# A nanobody against arthropod BolA-like protein 3

Target sequence: MLTIVLKNFVLLFQLWRNSYHVFRSVSQITTKPETRISDILRREFPKATEIVVNDISGGCGAMFEIHLKAEEFNGLNTVKQHMKVNDVLKNEIKDMHGIRIYTQPVVPSK

Starting nanobody (both chains are numbered sequentially): QVQLVESGGGLVQAGGSLRLSCAASGSQISDSKMGWYRQAPGKQRELVAAINGNHKKEYADSVKGRFTISRDNAKNTVYLQMNSLKPGDTAVYYCNLMFVNVYPLELYWGQGTQVTVSS

Predicted complex (target, then binder):
Amino acid sequence: MLTIVLKNFVLLFQLWRNSYHVFRSVSQITTKPETRISDILRREFPKATEIVVNDISGGCGAMFEIHLKAEEFNGLNTVKQHMKVNDVLKNEIKDMHGIRIYTQPVVPSK
Amino acid sequence: QVQLVESGGGLVQAGGSLRLSCAASGSQISDSKMGWYRQAPGKQRELVAAINGNHKKEYADSVKGRFTISRDNAKNTVYLQMNSLKPGDTAVYYCNLMFVNVYPLELYWGQGTQVTVSS
């Protein structure tokens, strides 16, 4: 019983990591995770002037850094900007080990 | 570098209790929102409990009255006290950390700890 539980724990962790990467690849058909995230951001922020998505985990899809400059952030404080991106990417973020999100408004001169 | 390490999982009989711990390193948790999520095989990960920097707590309906989230900022650790455990609580439990009030936004997950509740 205990040996079976321990083997299942290790196996479930390994399968979760492997299935996570394989499942994403299969469900997106040839699309890299960076491209999929960029496409979501471009769709949800049509007035973005800069979208950069980098896998900072050496290509493993576990850690991402995002730079997003968009007019949709004008007049929003930093927390509101961040929560807007977090809400847009919530289904992608939950499957990552970590993410860093840099936001910048495109503030016209008044 | 921020790291989250969950501990306290294991095998327990129905009606029993476990306390999960999530120790953070590489940053202070005092200004963060932290939470526990769980994922059973073949299901999506779901929120179990969360606690923000102002100590406001949230719970999934399925665990209200049985689970208690708490934080100890001095130990840089968040806890989940799980009482009256049911077989349906069987899952891998994940710790989450979010820094929402600082630039840039940073979000982190732990590797998970298995909780198995037998009848």

All structures and binding changes here are computational predictions, not laboratory measurements.

## CDR3 along the target's strand

The first variant changes the binder's N to L at position 101 and P to D at position 104, and it ranks worse than the start. N101 only grazed target V79, while P104 rested against target R100 and Y102. No reliable pose emerges, and either replacement could be responsible.

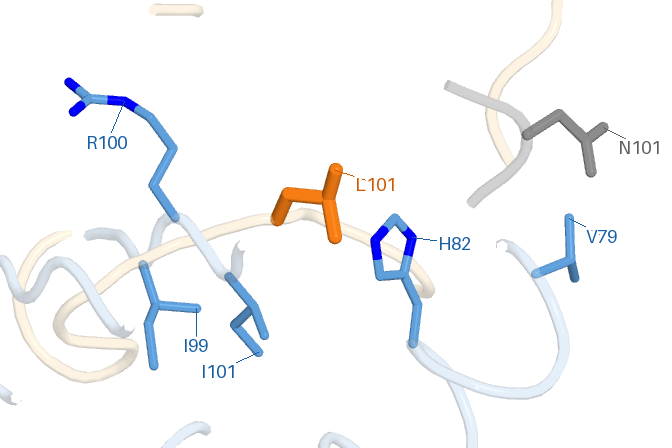
N to L at position 101, overlaid on the earlier pose near target V79, H82 and I101, with the old side chain gray, the new one orange and target residues blue. Each close-up shows one of several predicted models, with close polar atoms joined by dashes; a bond that most other predictions lack is treated as absent in the text.

Replacing L with N at position 107 is disfavored by the calculation. The leucine lay against target I93 and I99 and formed a backbone hydrogen bond with I99. The variant has no dependable pose, but a short polar side chain probably covers these isoleucines poorly.

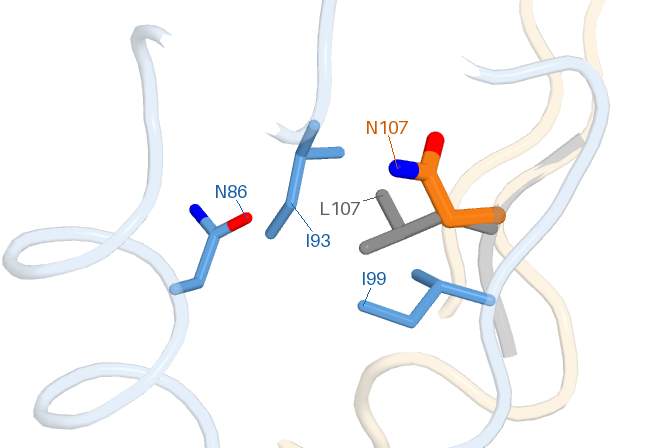
L to N at position 107, overlaid on the earlier pose beside target N86, I93 and I99.

With L to F at position 105 and Y to R at position 108, the modelled interaction gets weaker. Binder L105 sat against target H82 and I101, and Y108 covered target G98. The variant cannot be placed with confidence, and the two effects cannot be separated.

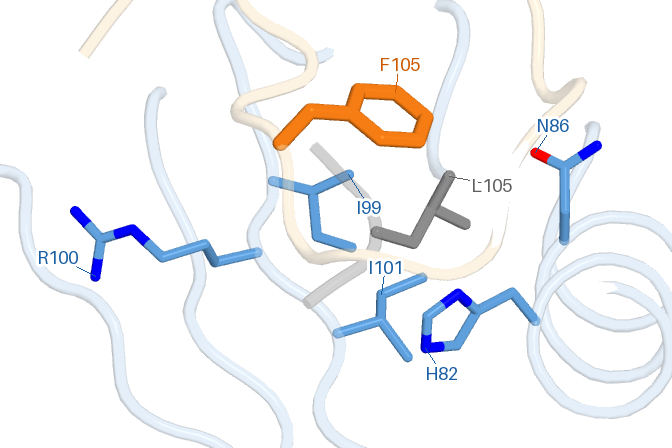
L to F at position 105, overlaid on the earlier pose near target H82, N86 and I101.

Changing V to D at position 100 and L to Q at position 107 brings a large predicted gain. Binder D100, like the valine, hardly reaches the target. Q107 keeps the backbone bond to target I99 and trades the leucine's packing for a hydrogen bond to target N86. Glutamine is one carbon longer than asparagine and may reach this partner more easily, although the gain belongs to the pair. This variant becomes the running best.

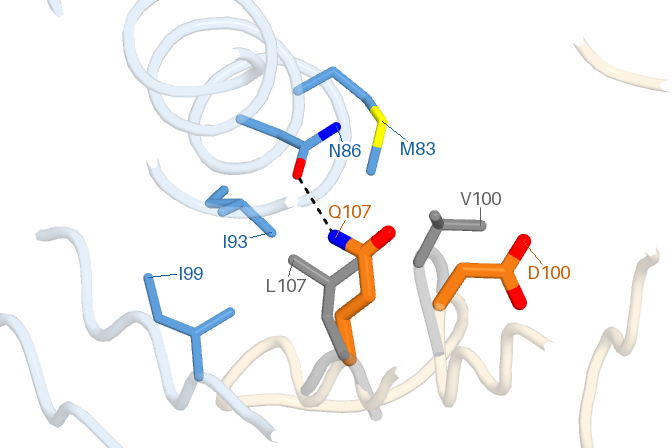
L to Q at position 107 and V to D at position 100, with target M83, N86, I93 and I99.

The modelled interface deteriorates sharply on changing Y to N at position 108. In the running best, this tyrosine lies across target M63 and G98, and without it no convincing pose is found. Glycine has no side chain, so it may leave a flat surface that a ring covers better than a small amide.

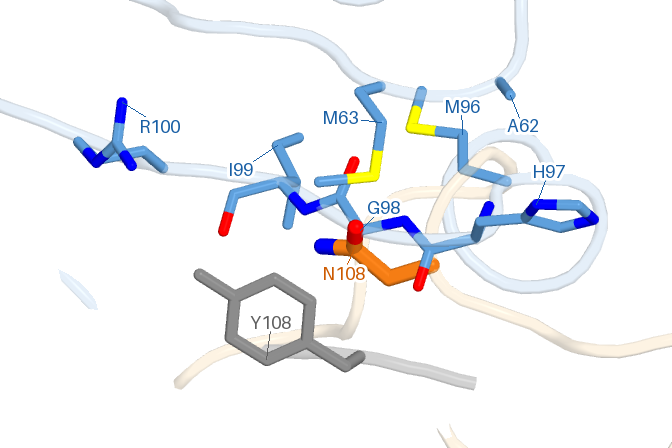
Y to N at position 108, overlaid on the earlier pose near target M63, H97 and G98.

Combining E to Y at position 106 with Y to L at position 108 also ranks far worse. This removes both the glutamate's salt bridge to target R100 and the ring over target M63 and G98. The pose is too uncertain to show which matters more.

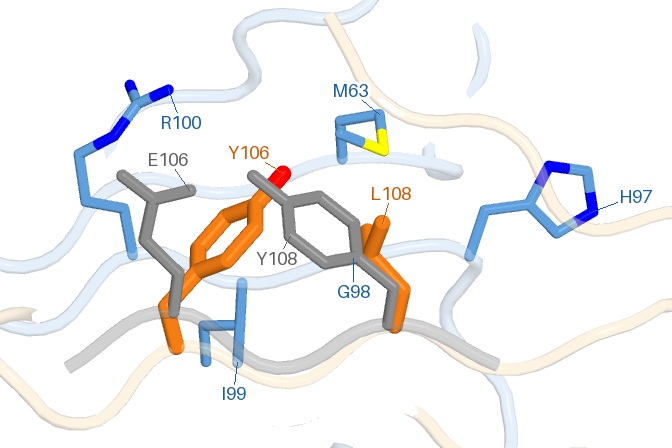
E to Y at position 106 and Y to L at position 108, overlaid on the earlier pose near target M63, G98 and R100.

## The loop's turn and the target's helix

I to V at position 29, together with P to G at position 104, leaves the ranking about the same, so the running best stays. Position 29, in CDR1, has no stable target contact either way. Glycine gives up the proline's packing, binder Y103 loses its contacts with target Y102 and T103, and binder E106 goes from salt bridge to packing on target R100. A new hydrogen bond from binder D100 to target H82 may compensate.

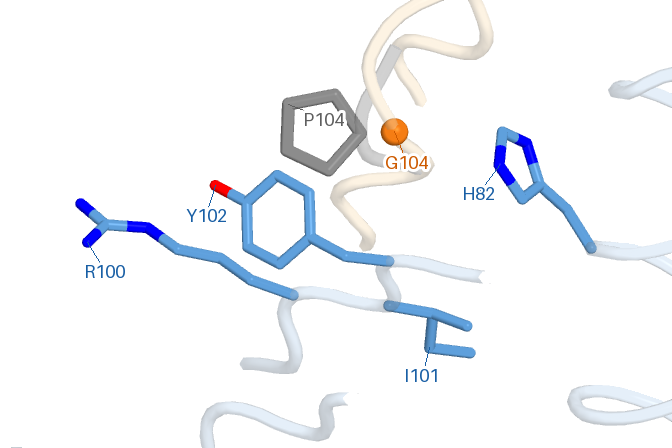
P to G at position 104, with target H82, R100, I101 and Y102.

A predicted loss follows D to I at position 100. Both side chains only brush target V79, so the contacts do not explain it. Because this replacement stands alone, it does suggest that the aspartate contributes something.

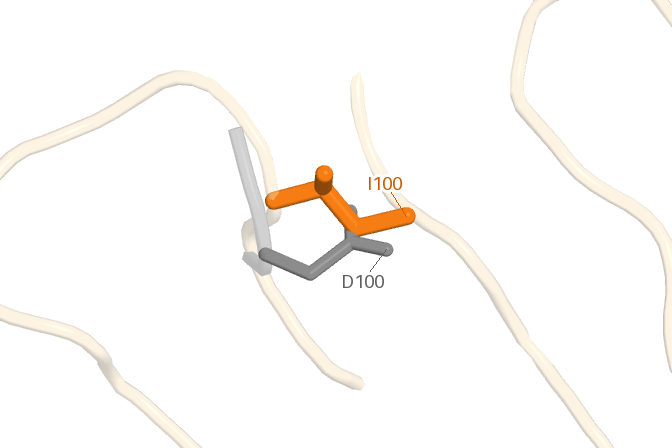
D to I at position 100, with no target residue close enough to be drawn.

The calculation strongly disfavors Q to E at position 107 paired with Y to H at position 108. Binder Q107 was hydrogen-bonded to target N86, and Y108 covered target M63 and G98. No trustworthy pose remains. A charge near the target's isoleucines could be costly, as could the smaller, more polar ring.

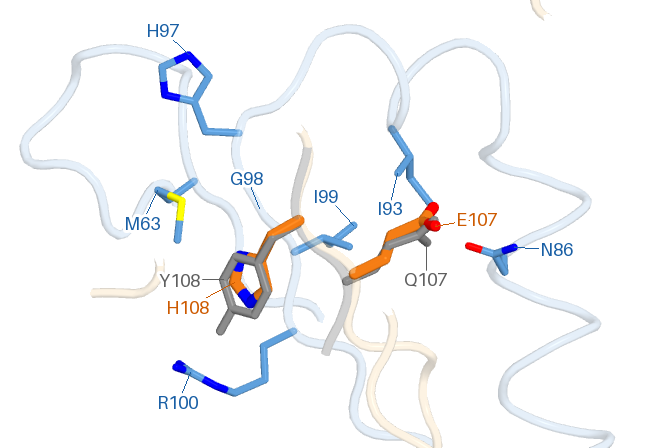
Q to E at position 107 and Y to H at position 108, overlaid on the earlier pose near target M63, N86, I93 and G98.

Made alone, L to F at position 105 improves the modelled interface and gives a new running best. The leucine touched target H82, M83 and I101. Phenylalanine touches H82, N86 and I101 and keeps the backbone bond to I101, so its broader ring plausibly fills the space between helix and strand better. Its earlier loss may have come from the accompanying arginine at position 108, though the background also differed.

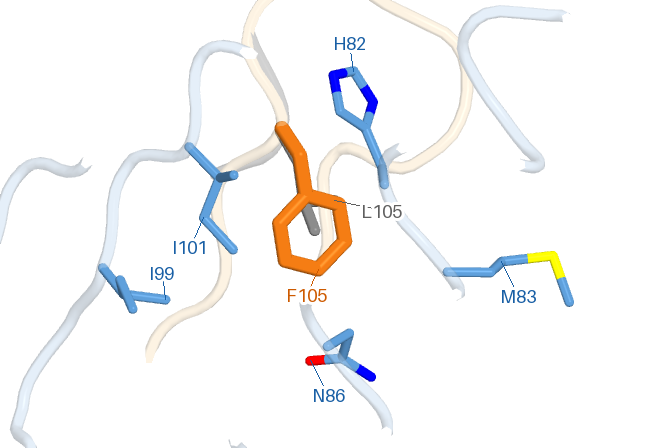
L to F at position 105, with target H82, M83, N86 and I101.

Q to I at position 107 weakens the modelled interaction. Isoleucine packs against target I93 and retains the backbone bond to target I99, but it cannot hydrogen-bond to target N86. Binder Y103 also slips off target H82. Hydrophobic contact apparently does not make up for the glutamine's amide.

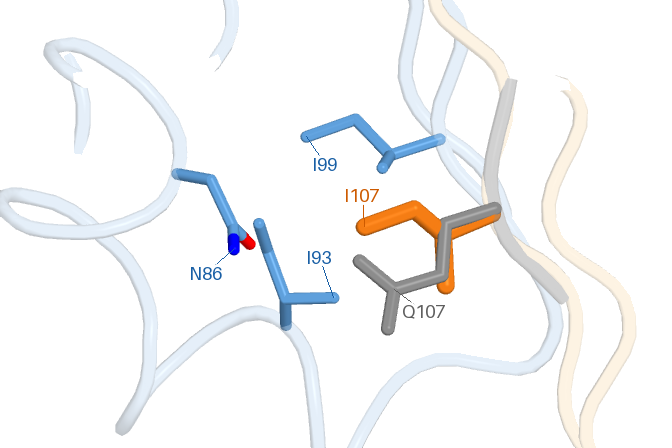
Q to I at position 107, with target N86, I93 and I99.

The variant with V to H at position 102 and P to A at position 104 ranks better and becomes the running best. Binder H102 only skims target T78 and H82, while A104 keeps contact with target Y102 but not R100. Binder Y103 loses its packing, and binder D100 now rests against target H82 and hydrogen-bonds to it. The loop seems to settle differently, but neither replacement can be credited alone.

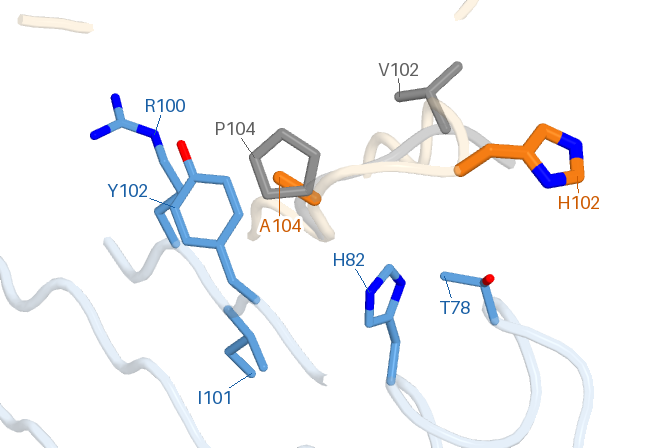
V to H at position 102 and P to A at position 104, with target T78, H82, R100 and Y102.

## Side chains across the CDR3 contact surface

D to S at position 100 with Y to L at position 108 produces a large predicted loss. Serine still hydrogen-bonds to target H82, though it no longer packs there. Leucine scarcely reaches target M63 and G98, and binder W109 loses contact with target I93. The missing ring is a likely cause, but serine may share the cost.

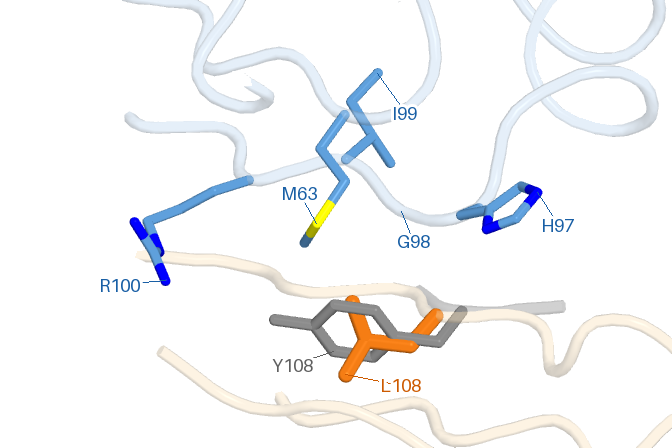
Y to L at position 108, with target M63, H97 and G98.

The calculation is largely indifferent to Y to W at position 103 with E to M at position 106, and neither is kept. Both rings at position 103 have only marginal target contact. Methionine loses the salt bridge to target R100 but still lies against it, suggesting that a long, flexible side chain can serve without the charge.

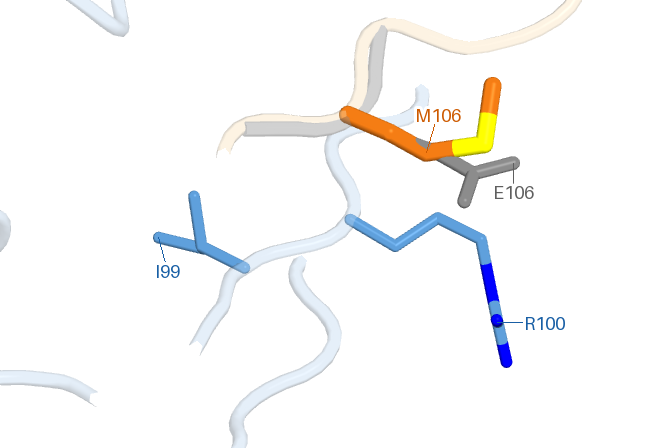
E to M at position 106, with target I99 and R100.

When F to R at position 105 accompanies Y to A at position 108, the modelled interaction gets much weaker. Arginine keeps most of the phenylalanine's contacts and adds a hydrogen bond to target N86, but alanine leaves target M63 uncovered. Framework R45 loses its bond to the backbone of target K94, and binder Q107 leaves target I93. New contacts, including binder Q1 with target I56, evidently do not compensate.

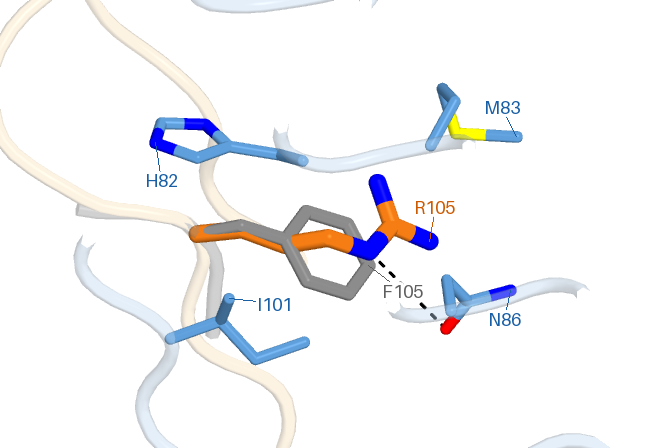
F to R at position 105, with target H82, M83, N86 and I101.

D to F at position 100 ranks far worse. The ring finds target M83 but gives up both the packing and the hydrogen bond with target H82. Together with the isoleucine result, this points to a preference for a small polar side chain.

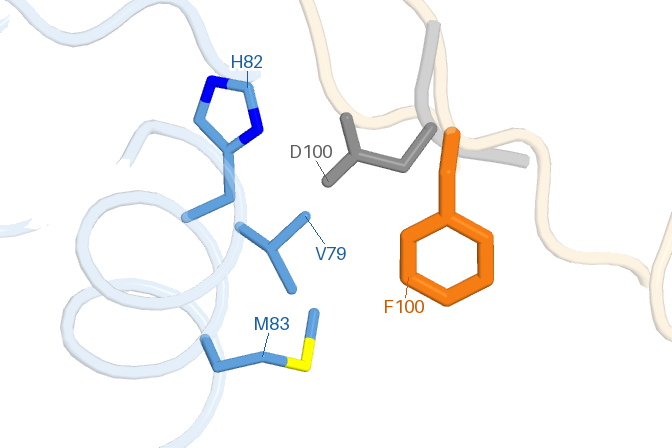
D to F at position 100, with target V79, H82 and M83.

Q to L at position 107 plus Y to E at position 108 is heavily disfavored by the calculation. Leucine retains only the backbone bond to target I99, and glutamate makes little contact with target M63 or G98. Framework R45 and W109 lose contacts as well, suggesting that this whole end of the interface loosens.

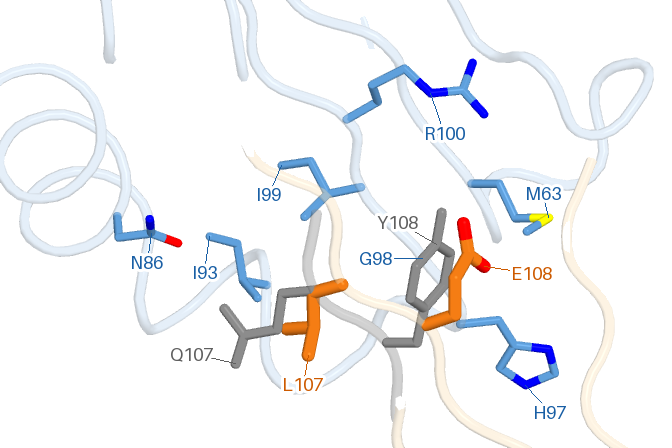
Q to L at position 107 and Y to E at position 108, with target M63, N86, I93 and G98.

D to N at position 100 makes little predicted difference and is not carried forward. Asparagine keeps the hydrogen bond to target H82, packs against target V79 instead, and bonds to the V79 backbone. Size and hydrogen bonding therefore seem to matter more here than negative charge.

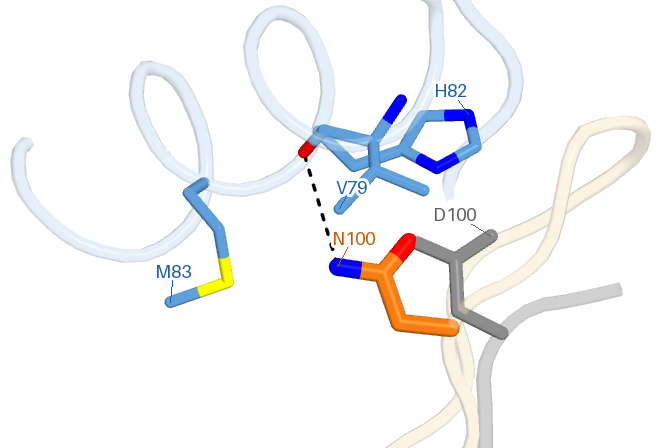
D to N at position 100, with target V79, H82 and M83.

With Y to F at position 103, the ranking is essentially unchanged, and the tyrosine stays. Either ring only grazes target H82, I101 and Y102, so the hydroxyl appears dispensable in this arrangement of the loop.

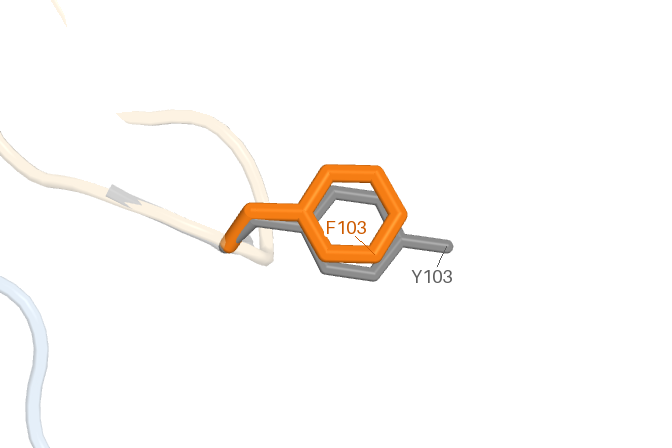
Y to F at position 103, with no target residue close enough to be drawn.

## What the target asks of a binder

The overall best design carries D100, H102, A104, F105 and Q107. It ranks far better than the start, and its interface is predicted with confidence.

Final sequence: QVQLVESGGGLVQAGGSLRLSCAASGSQISDSKMGWYRQAPGKQRELVAAINGNHKKEYADSVKGRFTISRDNAKNTVYLQMNSLKPGDTAVYYCNLMFDNHYAFEQYWGQGTQVTVSS

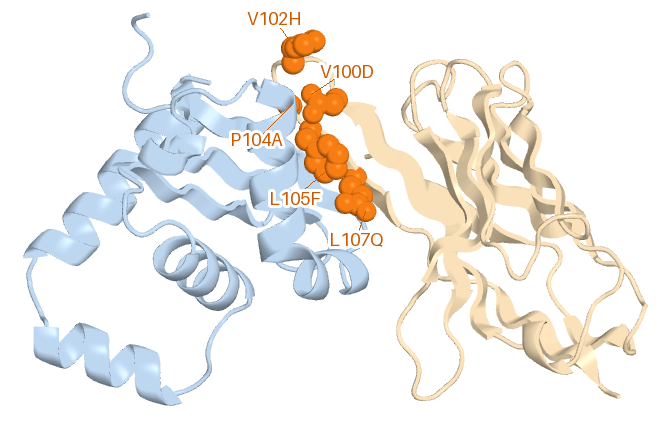
The final complex, with the target pale blue, the binder pale orange and the side chains that differ from the start as orange spheres.

The predictions favor a binder that runs along the target's strand, with backbone hydrogen bonds from binder positions 105, 107 and 109 to target I101, I99 and H97. On the helix side, they favor phenylalanine at binder position 105, against target H82, M83 and N86. Position 107 does best with glutamine, which reaches target N86, and position 100 with aspartate or asparagine beside target H82. Tyrosine at binder position 108 covers target M63 and G98, and every variant lacking it ranks worse. Framework R45 and W109 contact the target around K94 but were never varied.

There is more latitude elsewhere in the binder. Position 103 accepts other aromatic rings, and paired replacements suggest that position 104 can be small and position 106 need not be charged. The calculations argue against replacing the binder's Y108, putting a hydrophobic side chain at position 100, or using asparagine or isoleucine at position 107.